# Engineering an antibody Fv against 8-oxo-dGTP diphosphatase

The target was 8-oxo-dGTP diphosphatase from Sphingomonadales: MHGDFLQKNPTNRIVVAAALMSPTGKVLLQRCPSGHPHAGLWEFPGGKVEKDETLETALIRELWEELGITIAARDLEPLVFSSDRDQRTSERSPYVILLYTCRFWDGEPRPLEGQEIAWFDRSTMDSLAMPPLDIPLAHKLNETR

The starting Fv, numbered sequentially along each chain, was: VH: QVQLQESGPGLVKPSETLSLTCTVSGFSLRSAIVHWVRQAPGKGLEWLGVISYTGNTEYNTPFTSRLTISVDTSKNQFSLKLSSVTAADTAVYYCAREGDGTLKHWGQGTLVTVSS VL: EIVLTQSPDFQSVTPKEKVTITCRASQSVEKELHWYQQKPDQSPKLLIKHASILMSGIPSRFSGSGSGTDFTLTINSLEAEDAATYYCQQSYSNPLTFGQGTKLEIK

In silico complex, binder last:
């Protein structure tokens, strides 16, 4: 019975994200438009895992919705996660962002949700304005060179 | 309409380099993932490798030392080079475009014979 | 590397009969198993993707089933034009691999 330890109301919200990587060491990031809580910050594309999705299915869906690209699950490689560490006074559940790397996709990425997209060298990501949970992800990605 | 067409010499001598080109139309290489697959006469299908429009490659393990797959997006062409060929490399060579994780569109194939 | 083993290797079949071809994977490929038809001197043609999804333009007499390690391609009423070699292929992990093929002939 594999479900015996499953929490009915888990304490963490799961977010999946992708580092879309070129052979020259560039990574695709997106920047939220004005009016968004993280407006002006560069983040890895991705989103929340929904009910009845695997992590990979959720990420494939989010990348299609945000960028119009198609990804096979076999091309998603888990890399690192980042999680909220401060739960004081907050009523929201803490987030965990699971970062995958991906070197193969079909289609040209397009900004389909009003965001800006751009390619960055991995070595310079530490200087970008990023959401707090994305910063450790970018750091870890840079270390894996 | 999506089309892929393999071309190259039909005869290659042992120890030399097999060189093939896949010319594509009906889609942009900047939006494609292309695979190379071969089939020895009377035998099954063997995956050789894959290339993305950004130039990322992955090769089947037996071929990693001999195989180079490349793309020239200005010419809508993918290329395959296989060095140090032997009679075991005699096969029909296909290029195929991936869609939704599957090999949806295939070229017609080109026979390459390795003979001394 | 994931090995796919098809059965049978060869079958001679009377028209209108039901044909069943199996593909067994050496480890789970979930539903990342696909079926191709290859007629003599032609390139492979994708029939069924993700174990059971019939491709557009493929006759409804073809169907697929399975998940994990055991997969089946069924032709419910064989037509003469179905004489071909059939391959399963997994896309669960690289390297992509194919079964050894099943050749169907008409009696």
């Amino acid at each position: 019975m594999h479900g015996d330890f499953l929490q009915k109301n888990p304490t963490n919200r799961i977010v999946v994200a992708a580092a879309l990587m070129s052979p020259t060491g560039k990574v695709l990031l997106q920047r939220c438009p004005s009016g968004h809580p993280h407006a002006g910050l560069w983040e890895f594309p991705g989103g929340k895992v929904e009910k009845d999705e695997t992590l990979e299915t959720a990420l494939i869906r989010e990348l299609w919705e945000e960028l119009g690209i198609t990804i096979a699950a076999r091309d998603l490689e888990p890399l690192v996660f980042s999680s909220d560490r401060d739960q004081r006074t907050s009523e929201r559940s803490p987030y965990v962002i699971l970062l995958y790397t991906c070197r193969f996709w079909d289609g040209e990425p397009r900004p389909l949700e009003g965001q800006e997209i751009a390619w960055f060298d991995r070595s310079t990501m530490d200087s970008l304005a990023m959401p707090p949970l994305d910063i450790p992800l970018a750091h870890k990605l840079n270390e894996t060179r | 309409q999506v089309q892929l067409q393999e071309s190259g010499p039909g005869l290659v001598k042992p120890s030399e380099t097999l060189s093939l080109t896949c010319t594509v139309s009906g889609f942009s290489l900047r939006s494609a993932i292309v695979h190379w697959v071969r089939q020895a006469p009377g035998k099954g299908l063997e995956w050789l490798g894959v290339i993305s429009y950004t130039g990322n490659t992955e090769y089947n393990t037996p071929f990693t030392s001999r195989l180079t797959i490349s793309v020239d997006t200005s010419k809508n062409q993918f290329s395959l080079k296989l060095s140090s060929v032997t009679a075991a490399d005699t096969a029909v060579y296909y290029c195929a475009r991936e869609g939704d994780g599957t090999l949806k569109h295939w070229g017609q194939g080109t026979l390459v014979t390795v003979s001394s | 590397e994931i090995v796919l083993t098809q059965s049978p290797d060869f079958q001679s079949v009377t028209p209108k009969e039901k044909v069943t071809i199996t593909c067994r994977a050496s480890q789970s490929v979930e539903k990342e198993l696909h079926w191709y038809q290859q007629k003599p001197d032609q390139s492979p043609k994708l029939l069924i993707k993700h174990a059971s999804i019939l491709m557009s333009g493929i006759p409804s007499r073809f169907s697929g089933s399975g998940s994990g390690t055991d997969f089946t391609l069924t032709i419910n009423s064989l037509e003469a034009e179905d004489a071909a070699t059939y391959y399963c292929q997994q896309s669960y992990s690289n390297p992509l691999t194919f079964g050894q093929g099943t050749k169907l002939e008409i009696k």

All structures and binding effects here were computed, so experiments might show something different.

## Heavy CDR2 and target Phe104

In round 1, heavy S52W was predicted to leave the starting design the better binder by far. Heavy Ser52 had rested against target Phe104, whereas the tryptophan variant could not be placed reliably on the target. The indole was probably too bulky for the space.

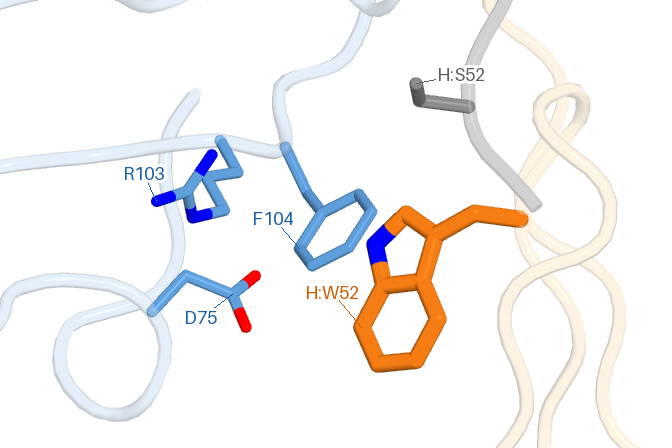
Heavy S52W, with the old side chain in gray, the new one in orange, and target Asp75, Arg103 and Phe104 in blue. Only one of the repeated predictions is pictured each time, with dashes for its possible hydrogen bonds; some don't hold up in repeat predictions, and the text doesn't count them.

For heavy V50I in round 2, predicted binding was about flat, and valine stayed. Both side chains lay against target Phe104, so the extra carbon apparently added little. Elsewhere, the backbone hydrogen bond from heavy Gly101 to target Arg74 disappeared without evident net cost.

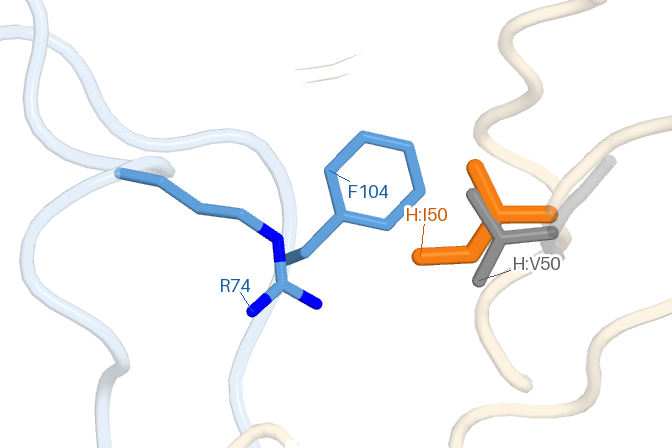
Heavy V50I with target Arg74 and Phe104.

Carrying heavy I51Y in round 3, the antibody was expected to attach far less firmly. Heavy Ile51 had only grazed target Phe104, and the variant gave no dependable bound structure. Losing so slight a contact hardly explained the result; tyrosine may have distorted the loop itself.

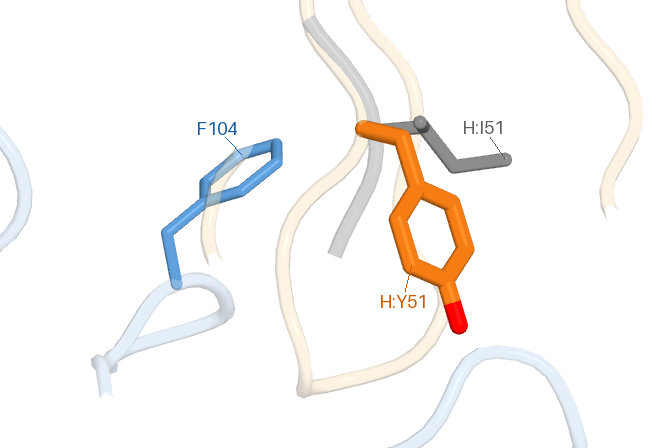
Heavy I51Y superimposed on the earlier design's pose, with target Phe104.

## Heavy CDR1 and the site around target Arg74

In round 4, the model indicated that heavy R30T strengthened the interface, and this variant became the current lead. Arginine and threonine both merely brushed target Gly107 and Glu108, so the contacts did not explain the gain. The arginine had formed no salt bridge despite the nearby acid.

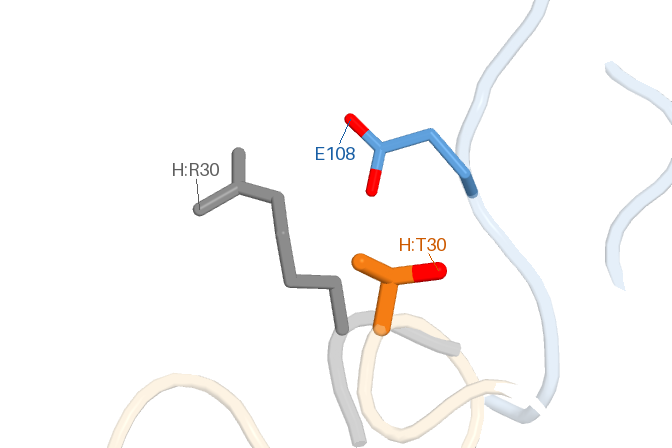
Heavy R30T with target Glu108.

In silico, light S91D sharply lowered affinity in round 5 and was dropped. Light Ser91 had hydrogen-bonded to target Arg74 through its backbone, but with aspartate no convincing binding arrangement emerged. Although an acid can pair with arginine, a poorly oriented carboxylate here may have shed its water without gaining a partner.

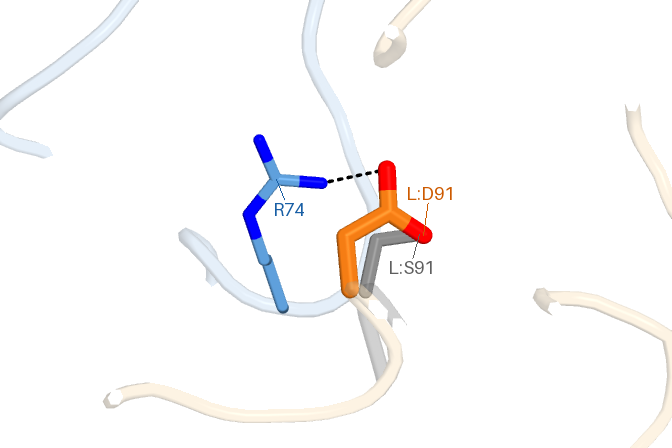
Light S91D with target Arg74.

With heavy S31G in round 6, the modelled complex appeared more stable than the current lead, and the mutation was kept. In that lead, heavy Ser31 had touched target Asp106 and Gly107 but lacked the starting design's backbone-to-backbone hydrogen bond to Gly107. With glycine, the bond returned. Since serine could also make it, the advantage may have come from glycine's small size or backbone freedom.

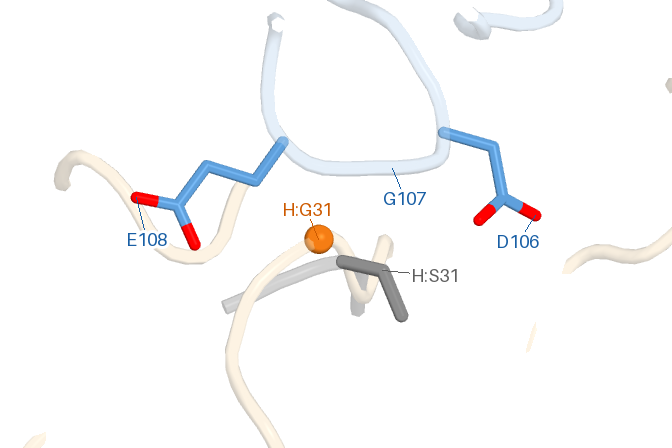
Heavy S31G with target Asp106, Gly107 and Glu108.

Against heavy G101E in round 7, the current lead remained much the better predicted binder. The glutamate met target Ala72, and the backbone hydrogen bond to target Arg74 was lost. Heavy Glu98 also no longer sat close to the like-charged target Asp75, but this brought no rescue. Because the same hydrogen bond had vanished harmlessly in round 2, added bulk, charge or backbone strain seemed the likelier cause.

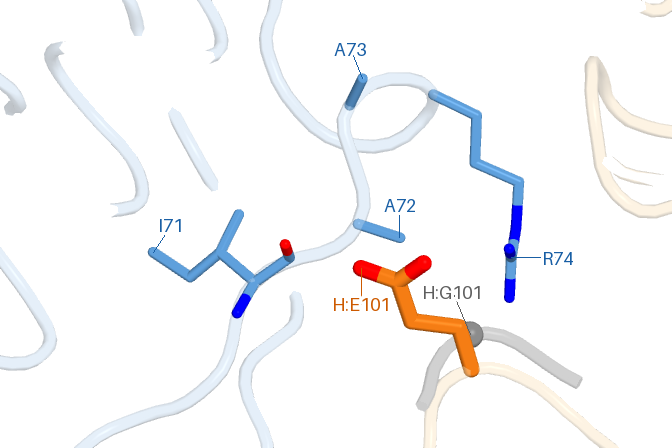
Heavy G101E with target Ile71, Ala72, Ala73 and Arg74.

The prediction for light S91G in round 8 was that binding went up, and the mutation joined the lead. The backbone hydrogen bond to target Arg74 persisted, needing no side chain. Glycine thus ranked above serine, and serine far above aspartate, suggesting that the target's arginine was best served by free space here.

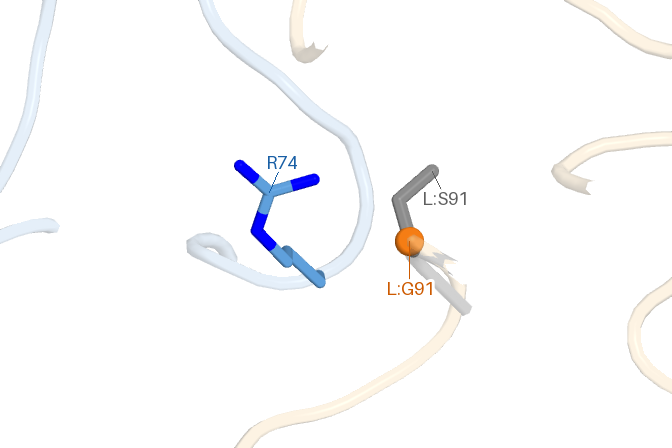
Light S91G with target Arg74.

## The heavy CDR2 turn and heavy CDR3

Bearing heavy G55V in round 9, the antibody was predicted to hold the target far less firmly, so glycine stayed. Either residue made only glancing contact with target Pro23, leaving the loss unexplained by contacts. Glycines in turns often adopt backbone angles that are difficult for other residues, especially β-branched valine, and that may have applied here.

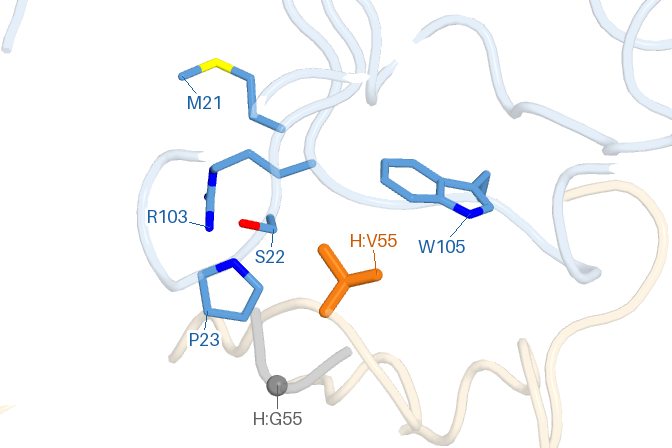
Heavy G55V with target Pro23 and its neighbors Met21, Ser22, Arg103 and Trp105.

According to the model, heavy G99K left the interface about as strong in round 10, and it was not adopted. Glycine had scarcely reached target Asp106, whereas lysine formed a salt bridge with it. Heavy Ile33, however, lost its contact with the same aspartate. That loss, or the cost of immobilizing a flexible lysine, may have cancelled the benefit.

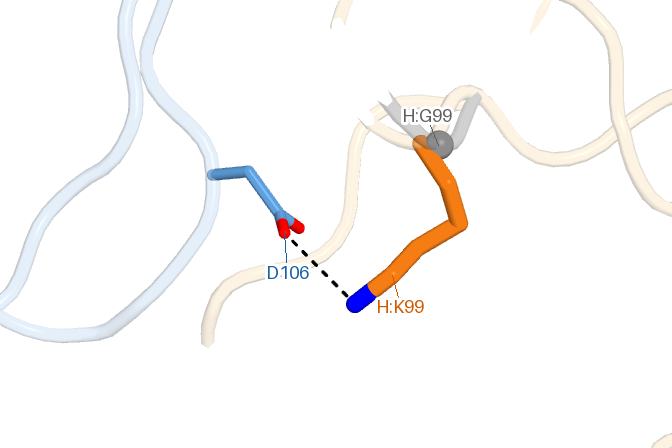
Heavy G99K with target Asp106.

In round 11, heavy G55N lowered the computed affinity and was set aside. Contact with target Pro23 remained marginal, while heavy Tyr53 lost its hydrogen bonds to target Trp105 and the backbone of target Gly107. Asparagine tolerates glycine-like backbone angles better than valine does, so its milder penalty was consistent with strain in the turn.

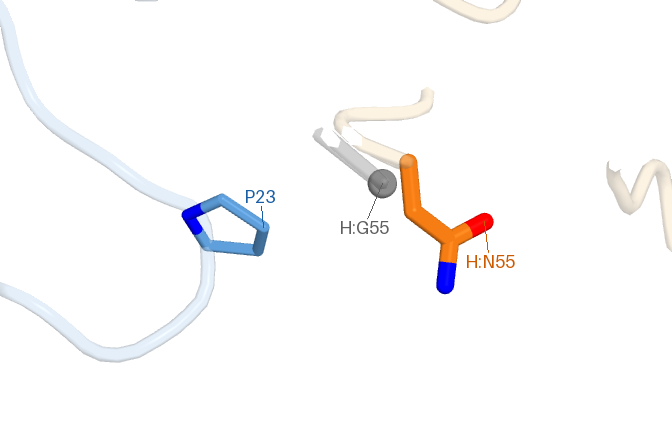
Heavy G55N with target Pro23.

## Heavy loops along target Phe104 to Glu108 and Pro23

With heavy S52Y in round 12, the predicted complex looked far less stable than the current lead, which was retained. Serine's contact with target Phe104 gave way to an uncertain placement of the whole antibody. Tyrosine thus behaved like tryptophan, supporting the inference that this position had no room for an aromatic ring.

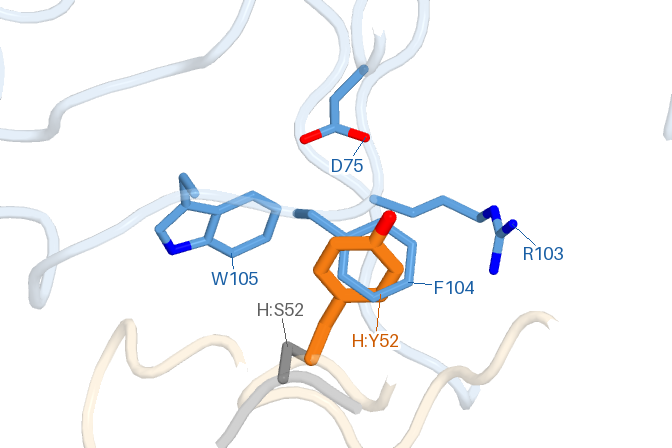
Heavy S52Y superimposed on the earlier design's pose, with target Asp75, Arg103, Phe104 and Trp105.

Heavy T54S, in round 13, roughly matched the current lead as a predicted binder and did not replace it. Threonine had skimmed target Pro23 and Trp105, while serine settled against Pro23. Heavy Tyr53 lost the same hydrogen bonds as in round 11, now without a net penalty, so their loss alone probably did not account for that earlier result.

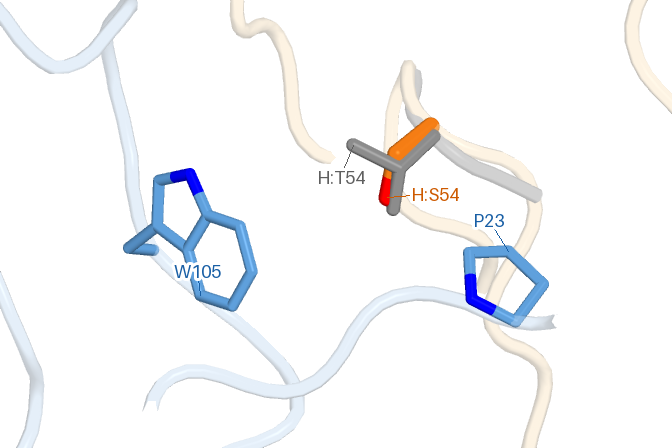
Heavy T54S with target Pro23 and Trp105.

For the reversion heavy G31S in round 14, predicted binding was down, and glycine was kept. Serine preserved the backbone hydrogen bond with target Gly107 and added packing against it. However, heavy Thr30 lost its contact with target Glu108, and heavy Tyr53 again lost its hydrogen bonds to target Trp105 and Gly107. Together with round 6, this suggested that even a small side chain here disturbed the seating of its neighbors.

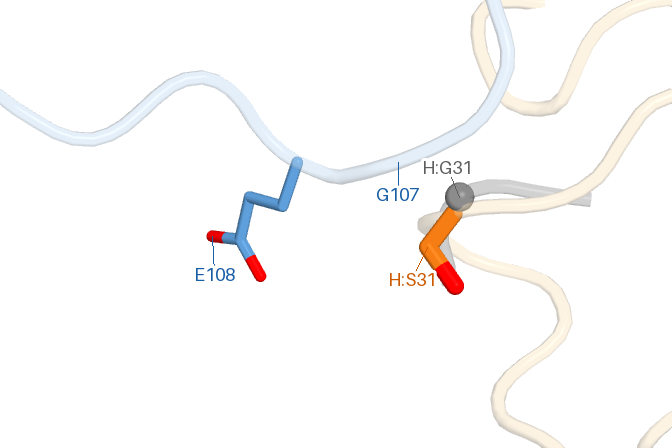
Heavy G31S with target Gly107 and Glu108.

Carrying heavy T54M in round 15, the antibody was expected to attach more firmly, and it became the lead. Where threonine had hardly met target Pro23 and Trp105, methionine lay against both and also reached target Ser22 and Trp119. Its long, flexible, nonpolar side chain probably suited this patch of rings well enough to outweigh the loss of the hydrogen bond from heavy Tyr53 to the backbone of target Gly107.

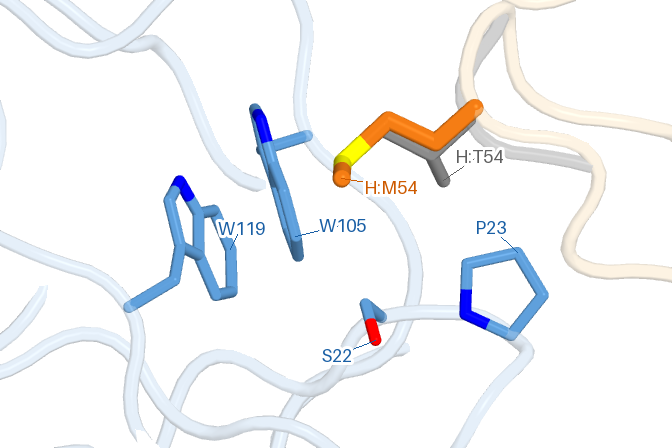
Heavy T54M with target Ser22, Pro23, Trp105 and Trp119.

## The whole interface

The best design combined heavy R30T, S31G and T54M with light S91G. Its predicted binding was far better than that of the starting design, and its interface was modelled with confidence.

Its sequence was: VH: QVQLQESGPGLVKPSETLSLTCTVSGFSLTGAIVHWVRQAPGKGLEWLGVISYMGNTEYNTPFTSRLTISVDTSKNQFSLKLSSVTAADTAVYYCAREGDGTLKHWGQGTLVTVSS VL: EIVLTQSPDFQSVTPKEKVTITCRASQSVEKELHWYQQKPDQSPKLLIKHASILMSGIPSRFSGSGSGTDFTLTINSLEAEDAATYYCQQGYSNPLTFGQGTKLEIK

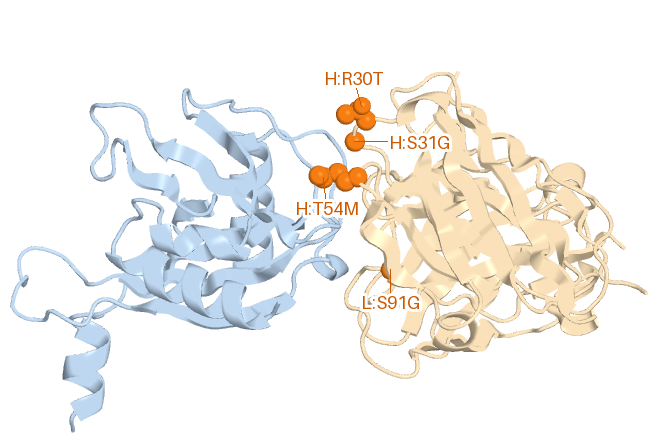
The final complex, with the target in pale blue, the antibody in pale orange and the side chains that differ from the start as orange spheres.

The predictions favored a binder that covered the target loop from Arg103 to Glu108. Heavy Ile33, Val50 and Ser52 supplied aliphatic or small side chains around target Phe104, and heavy Tyr53 hydrogen-bonded to target Trp105. Heavy Asn56 bonded to the backbones of target Met21 and Arg103. Complementary charges paired heavy Glu58 with target Arg103, heavy Arg97 with target Asp106, and heavy Glu98 with target Arg74, which also lay against light Leu96. Most of these positions were never varied, so their importance was inferred from contacts alone.

Among the positions tested, the predictions favored a long nonpolar side chain at heavy 54, threonine over arginine at heavy 30, and glycine at heavy 31, 55 and 101 and light 91. They gave no reward for isoleucine at heavy 50 or an extra salt bridge from heavy 99. They weighed most strongly against aromatic bulk at heavy 51 and 52, valine at heavy 55, and acidic side chains at heavy 101 and light 91, where target Arg74 was met by the antibody's backbone.